# Side-chain chemistry at the surface of a bacterial nucleotidyltransferase

The target, a putative bacterial nucleotidyltransferase, posed a problem of mixed chemistry. Its site placed a strand leucine among aspartates, with a charged helix and a polar loop nearby. Covering such a surface strips water from polar groups, a cost that new interactions must repay.

Target sequence: MNNTGLNNKYIEDINKIFAQYDQVEKVVLYGSRATGTYNERSDVDLVVFGENINRHIIIQIKNELEELNVPYLIDLIDYKTIDNENLVVHINRVGVEFYKKVTSDW

Starting minibinder, 83 residues: QLAIARRLVERGEYDRAAVILHRALSSGRATLEEMREAARILIDLKKRGRLSPRGFAILRAALRLYLEKRRNFSPEERARIAQ

The two are predicted to dock like this:
């Protein structure tokens, strides 16, 4: 992907994990891969959105992400827990949708 | 010390490298260069995949320490860590 430098195969593997958690409503990419200032070694900075996400769910997701065979370090944070004002401003300014839960009315 | 962890990775002593990396990340503040080196060691250990179950647990603990320390850096500084 031009904007992120991430191989589509790896994006699919990561999103399969998110899709297993109904509590995960949306995931946003921020940081260097969102701004286009990345290199091949850049971390993957992700923030997860969902009112029903708790610490146990975050830890579970982190554990699965750590087990993926991908050449990246993935940093996952819960948007609700951010108390760094500069980080919130950054996410809102440069954030790119990485995953969105597929909702079916039926 | 991160130089020691790097040499251990090069010698294929992955469990020991994870232990040393974890100890280095357990100390106080890290410089931007120390963060860069830690990130590279973490990726190398993750790629090599030849850790014992205990070594892998230590690597996960080291990764979490790295990510906590990384949050003390601005988004711009974090981009420099990746270089």
């Amino acid at each position: 992907m031009n904007n992120t430098g991430l191989n589509n195969k790896y994006i699919e593997d990561i999103n399969k994990i998110f899709a297993q958690y109904d509590q995960v409503e949306k995931v946003v990419l921020y940081g260097s891969r969102a701004t286009g200032t990345y290199n091949e070694r850049s971390d993957v900075d992700l923030v997860v959105f969902g009112e029903n996400i708790n610490r146990h769910i975050i830890i579970q997701i982190k554990n699965e992400l750590e087990e993926l065979n991908v050449p990246y370090l993935i940093d996952l944070i819960d948007y609700k827990t951010i108390d760094n004002e500069n980080l919130v401003v950054h996410i809102n300014r440069v954030g790119v949708e990485f995953y969105k839960k597929v909702t079916s009315d039926w | 010390q991160l130089a020691i962890a790097r040499r251990l990775v090069e010698r294929g002593e992955y469990d020991r490298a994870a232990v040393i990396l974890h100890r280095a990340l357990s100390s106080g503040r890290a410089t931007l260069e120390e963060m860069r080196e830690a990130a590279r060691i973490l990726i190398d250990l993750k790629k090599r995949g030849r850790l014992s179950p205990r070594g892998f647990a230590i690597l996960r603990a080291a990764l979490r320490l790295y990510l906590e320390k990384r949050r003390n850096f601005s988004p711009e500084e974090r981009a420099r860590i990746a270089q």

The binder met this site through its third, fourth and fifth helices. In each round, a script edited the best design so far, termed the current lead. All structures and binding effects were computed, and would need confirming by experiment.

## The aspartate cluster

Round 1 tested A39D+R70L. Binder Ala39 had grazed target Leu73, while binder Arg70 had formed salt bridges with target Asp43, Asp45 and Asp75. The pair was a heavy loser in predicted binding and was discarded. The variant could not be placed reliably on the target. Leucine probably left the aspartates without a counter-charge, although the added carboxylate may also have been costly.

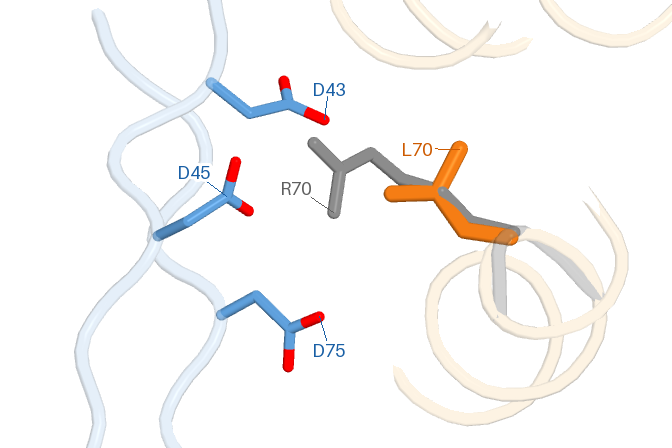
R70L laid onto the earlier pose, with the old side chain gray, the new one orange, and target Asp43, Asp45 and Asp75 blue. These views use one predicted model apiece and draw its polar contacts as dashes; only those that persist from model to model count as bonds in the text.

Round 2 made L67H, replacing a leucine that rested against target Asp75. The variant was expected to bind more strongly and became the current lead. Histidine kept that packing and hydrogen-bonded to target Asp43, which lost its bond to binder Tyr66. A polar ring plausibly suited these carboxylates better than a hydrocarbon did.

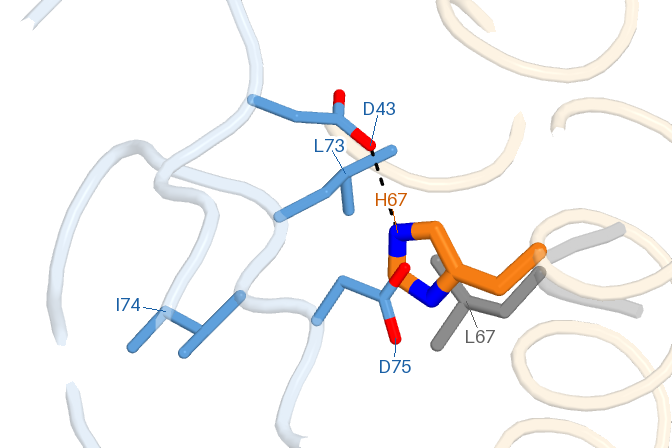
L67H beside target Asp43, Leu73, Ile74 and Asp75.

## The polar loop

In round 3, A82V altered a fifth-helix alanine that lay against target Ser42. Introducing it lowered predicted binding sharply, and alanine stayed. Valine packed against target Arg41 and Ser42, and its backbone bonded to target Asn39. These contacts did not explain the loss, though a β-branched side chain may have sat poorly in the helix.

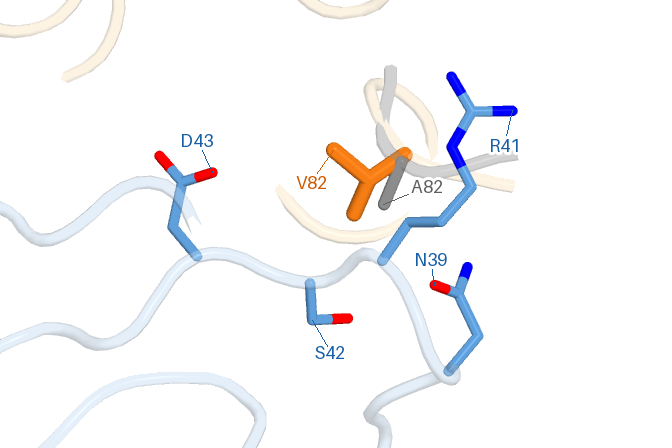
A82V beside target Asn39, Arg41, Ser42 and Asp43.

Round 4, A82G, removed the same alanine's methyl group. In the model, this left the binder no better or worse at binding, and it was not adopted. Glycine only brushed the loop, suggesting that the methyl had contributed little.

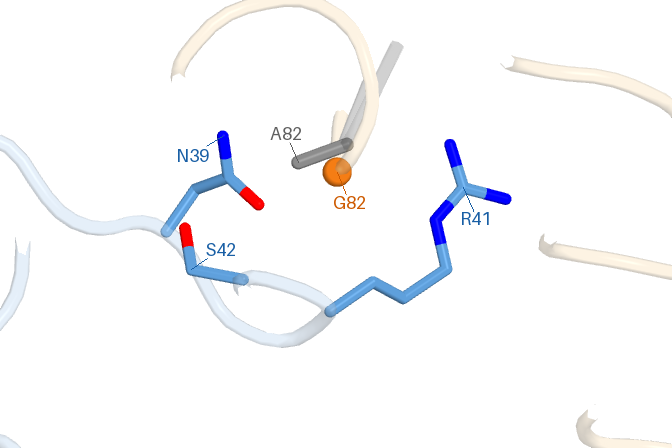
A82G beside target Asn39, Arg41 and Ser42.

## The strand and its flanks

Round 5 combined R40D+R64Y. Binder Arg40 had lain against the like-charged target Arg41, and binder Arg64 had bonded to Asn63 and paired with Glu66 on the target helix. The combination lost badly in computed binding and was dropped. Binder Asp40 gained a salt bridge to target Arg41, but tyrosine found no lasting partner. Relieving one repulsion was evidently insufficient, and neither edit could be blamed alone.

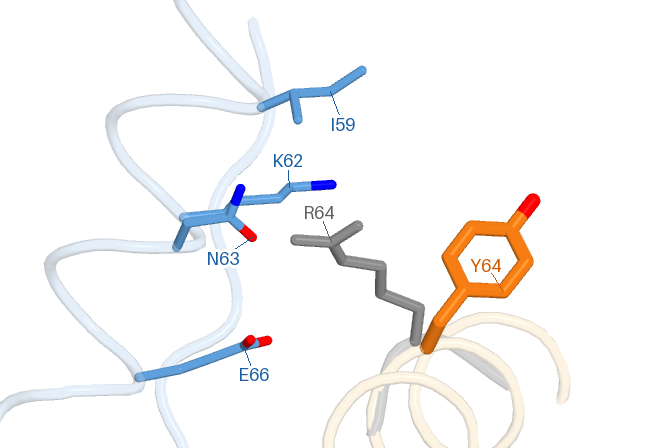
R64Y beside target Ile59, Lys62, Asn63 and Glu66.

Round 6 brought L32F+I43N to the third helix, where binder Leu32 had no stable target contact and binder Ile43 touched target Leu73. Stronger binding was predicted, and both edits were carried forward. Phenylalanine also stayed off the target, whereas asparagine retained the Leu73 contact and hydrogen-bonded to the backbone of target Arg41. That bond was the likelier cause, though the edits were never separated.

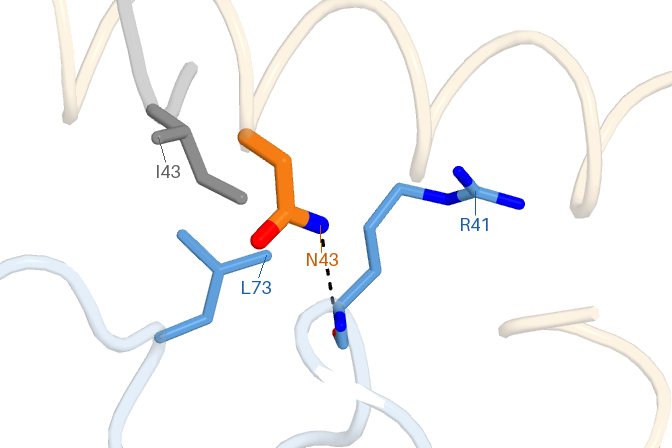
I43N beside target Arg41 and Leu73.

Round 7 tested K47R+R64F. Binder Lys47 had touched target Pro71, and binder Arg64 still engaged target Asn63 and Glu66. Introducing the pair raised modelled binding, making this the current lead. Binder Arg47 bonded to the backbone of target Glu40 and Pro71, while phenylalanine merely skimmed target Arg55 and Lys62. Target Glu66 lost its arginine salt bridges but gained one from binder Lys46. The longer reach and extra hydrogen-bond donors of the new arginine probably helped, although the credit could not be divided.

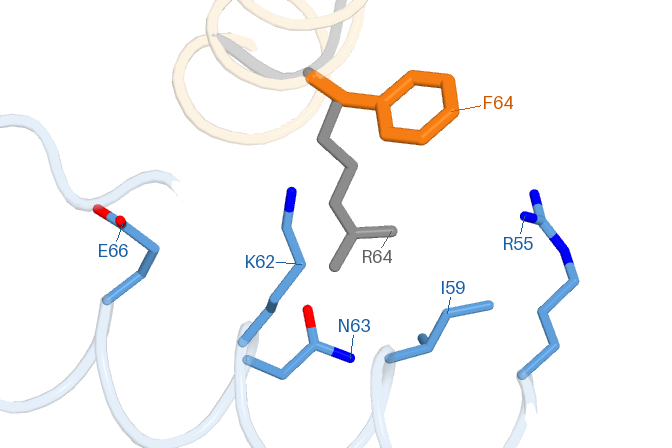
R64F beside target Arg55, Ile59, Lys62, Asn63 and Glu66.

Round 8 made L42I+R71Q, where binder Leu42 had touched target Leu73 and binder Arg71 had paired with target Asp75. In the model, these edits left the binder far worse at binding, and neither was kept. Isoleucine preserved its contact, but glutamine lost the salt bridge, and binder Ala82 released the loop. Leaving Asp75 with less support was one plausible cause; β-branching within the third helix was another.

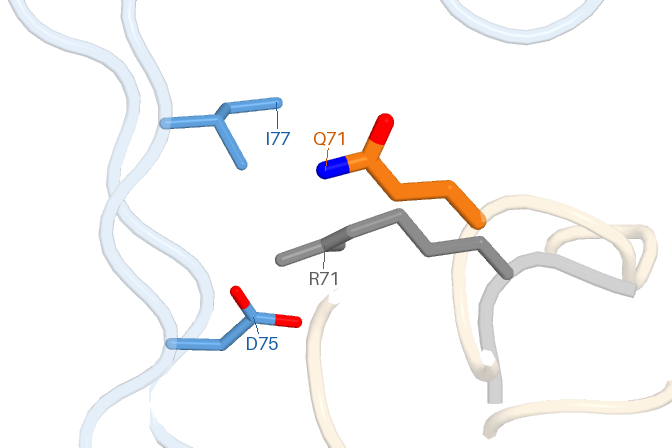
R71Q beside target Asp75 and Ile77.

Round 9, R47S, shortened the side chain that bonded to the backbone of target Glu40 and Pro71. It was a predicted loser, so arginine remained. Serine made no persistent contact, and neighbouring binder Lys46 lost its bonds to target Glu66 and Val70. The arginine seemed both to span the gap and to steady its neighbour.

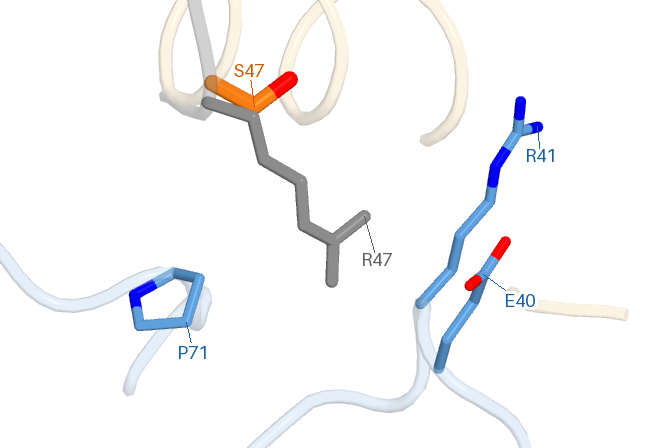
R47S beside target Glu40, Arg41 and Pro71.

## From the loop to target Asp75

Round 10 applied A82N to the alanine that now touched target Ser42 and bonded through its backbone to target Asn39. The variant was expected to bind on par with the current lead and was set aside. Asparagine added hydrogen bonds to the backbone of target Arg41 and Asp43, which perhaps only repaid the cost of shedding water.

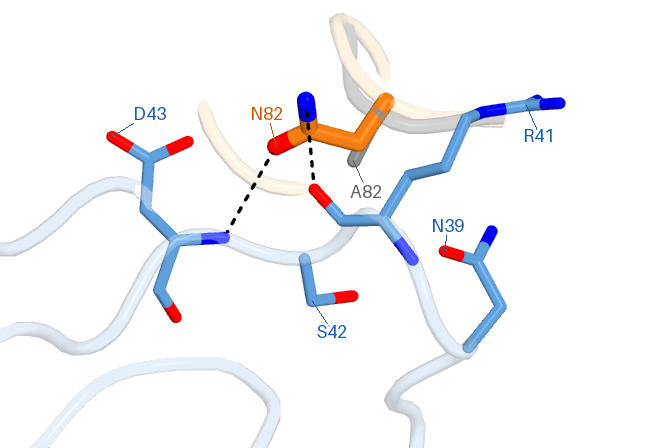
A82N beside target Asn39, Arg41, Ser42 and Asp43.

In round 11, R71H replaced an arginine salt-bridged to target Asp75. Introducing histidine raised predicted binding, and the edit joined the current lead. The ring both hydrogen-bonded to Asp75 and packed against it, while binder Pro75 gained contact with target Leu87. With binder Arg70 already supplying charge, a compact donor may have fitted better than another flexible cation.

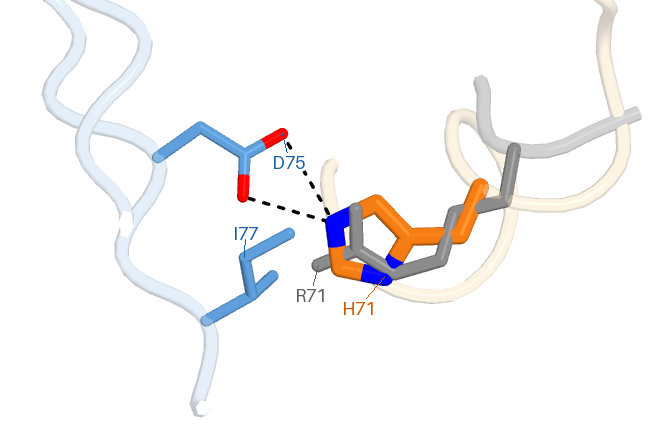
R71H beside target Asp75 and Ile77.

## The charged target helix

Round 12 combined R60D+F64R. Binder Arg60 had lain along target Glu66 and paired with target Glu67, and binder Phe64 had by now settled against target Lys62 and Asn63. The modelled binder appeared much worse at binding, and the pair was rejected. No dependable bound arrangement emerged. An aspartate facing the glutamates was probably repelled, though the lost aromatic packing could also have mattered.

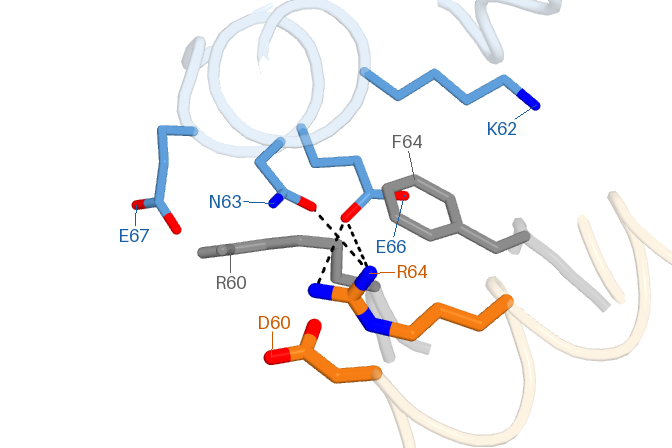
R60D+F64R beside target Lys62, Asn63, Glu66 and Glu67.

Round 13, R60N, changed only that partner of target Glu66 and Glu67. It was a predicted loser by a wide margin and was not retained. Again the binding geometry was uncertain. Since even a neutral amide fared poorly, the position apparently needed arginine's charge, its length, or both.

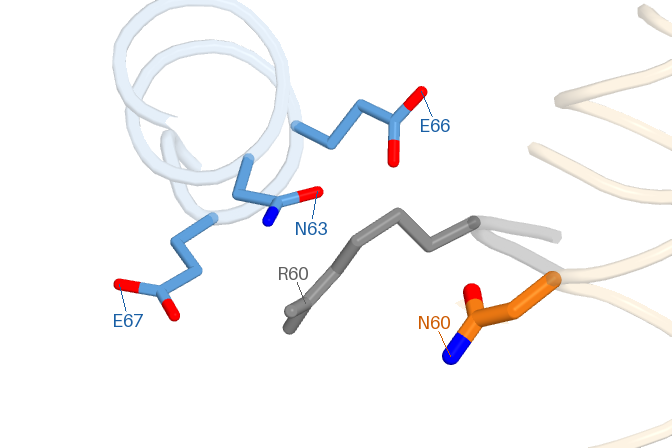
R60N beside target Asn63, Glu66 and Glu67.

Round 14 made K46M at a lysine that paired with target Glu66, bonded to the backbone of target Val70 and lay against target Leu73. Far weaker binding was expected, and lysine stayed. No convincing complex was obtained. Methionine could mimic the hydrocarbon stem but not the ammonium group, which pointed to the polar bonds as the critical loss.

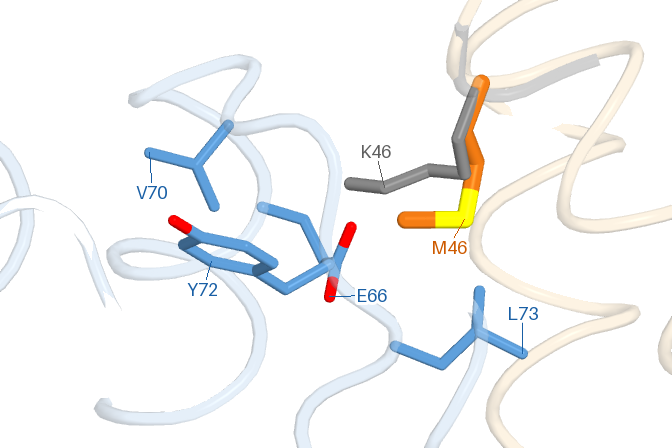
K46M laid onto the earlier pose, beside target Glu66, Val70, Tyr72 and Leu73.

In round 15, F64E replaced the ring resting on target Lys62 and Asn63. Introducing glutamate lowered computed binding, so the current lead stood. A salt bridge to Lys62 did form, but an exposed ion pair was presumably worth less than the packing, especially with target Glu66 nearby.

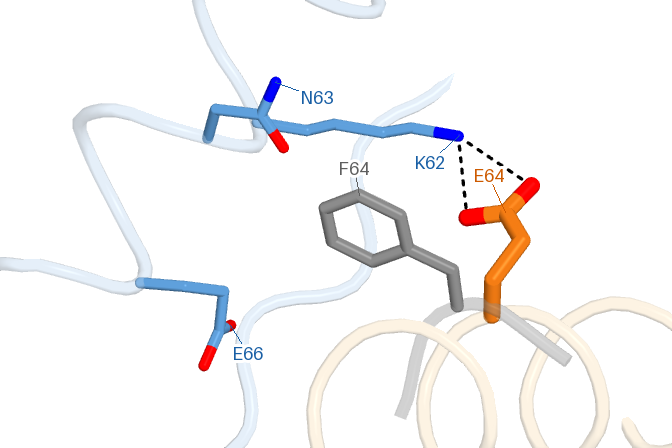
F64E beside target Lys62, Asn63 and Glu66.

## Around target Asp43

Round 16, H67L, reverted a histidine that bonded to target Asp43 and covered target Leu73, Ile74 and Asp75. In the model, this left the binder worse at binding, and histidine was kept. Leucine held only the Asp75 contact, supporting the inference from round 2 that this position rewarded a polar ring.

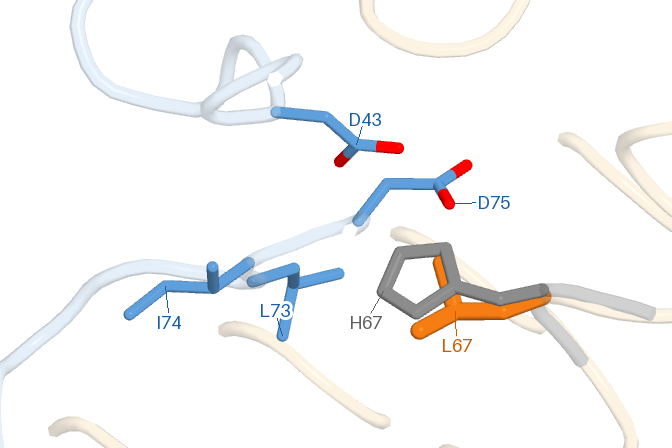
H67L beside target Asp43, Leu73, Ile74 and Asp75.

Round 17 tested A82S, where the alanine retained just its backbone bond to target Asn39. The edit was neutral for predicted binding and was not adopted. Serine touched target Ser42 and hydrogen-bonded to target Asp43, but extra polar contacts near the binder's terminus again seemed to count for little.

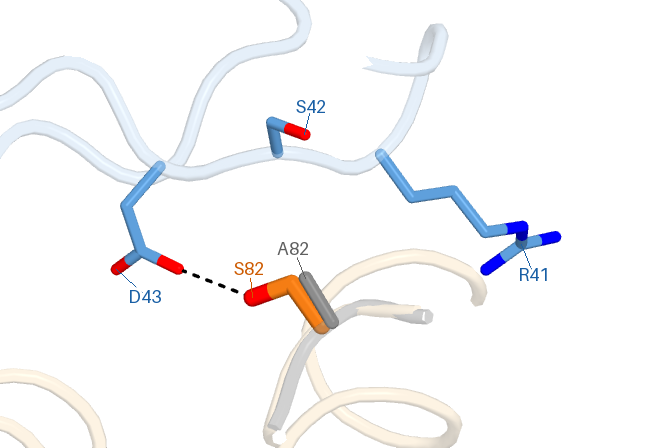
A82S beside target Arg41, Ser42 and Asp43.

## The interface as a whole

The best design came from round 11 and carried L32F+I43N+K47R+R64F+L67H+R71H. It was predicted to bind far better than the starting design, through a confidently modelled interface.

Final sequence: QLAIARRLVERGEYDRAAVILHRALSSGRATFEEMREAARILNDLKRRGRLSPRGFAILRAALFLYHEKRHNFSPEERARIAQ

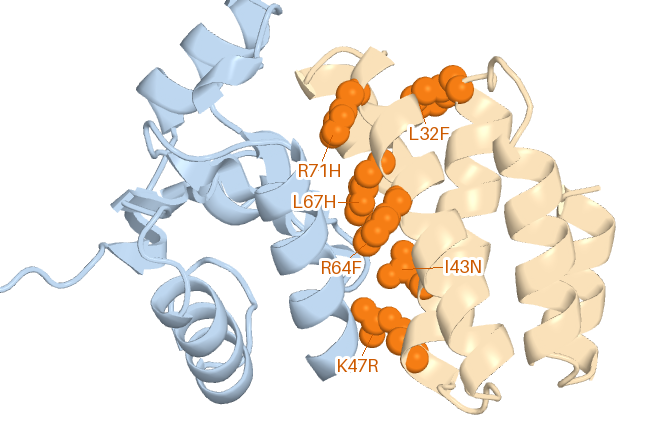
The final complex, with the target pale blue, the binder pale orange, and side chains that differ from the start as orange spheres.

At the target's aspartates, the predictions favored binder Arg70 for charge, flanked by His67 and His71 as rings that both packed and hydrogen-bonded. They favored long cations at binder positions 46 and 60, facing the target's glutamates, and arginine at 47 to reach the target backbone. Binder Leu42, Asn43 and Leu63 covered target Leu73, with the asparagine also bonding to the loop, and binder position 64 did better with phenylalanine than with glutamate.

The predictions argued against shortening or neutralizing the cations at binder positions 46, 47 and 60, and against leucine facing the aspartates. Binder position 82 accepted small or polar residues without gain but disfavored valine. Above all, the favored side chains combined packing with a polar bond; a new salt bridge or hydrogen bond alone did not guarantee better predicted binding.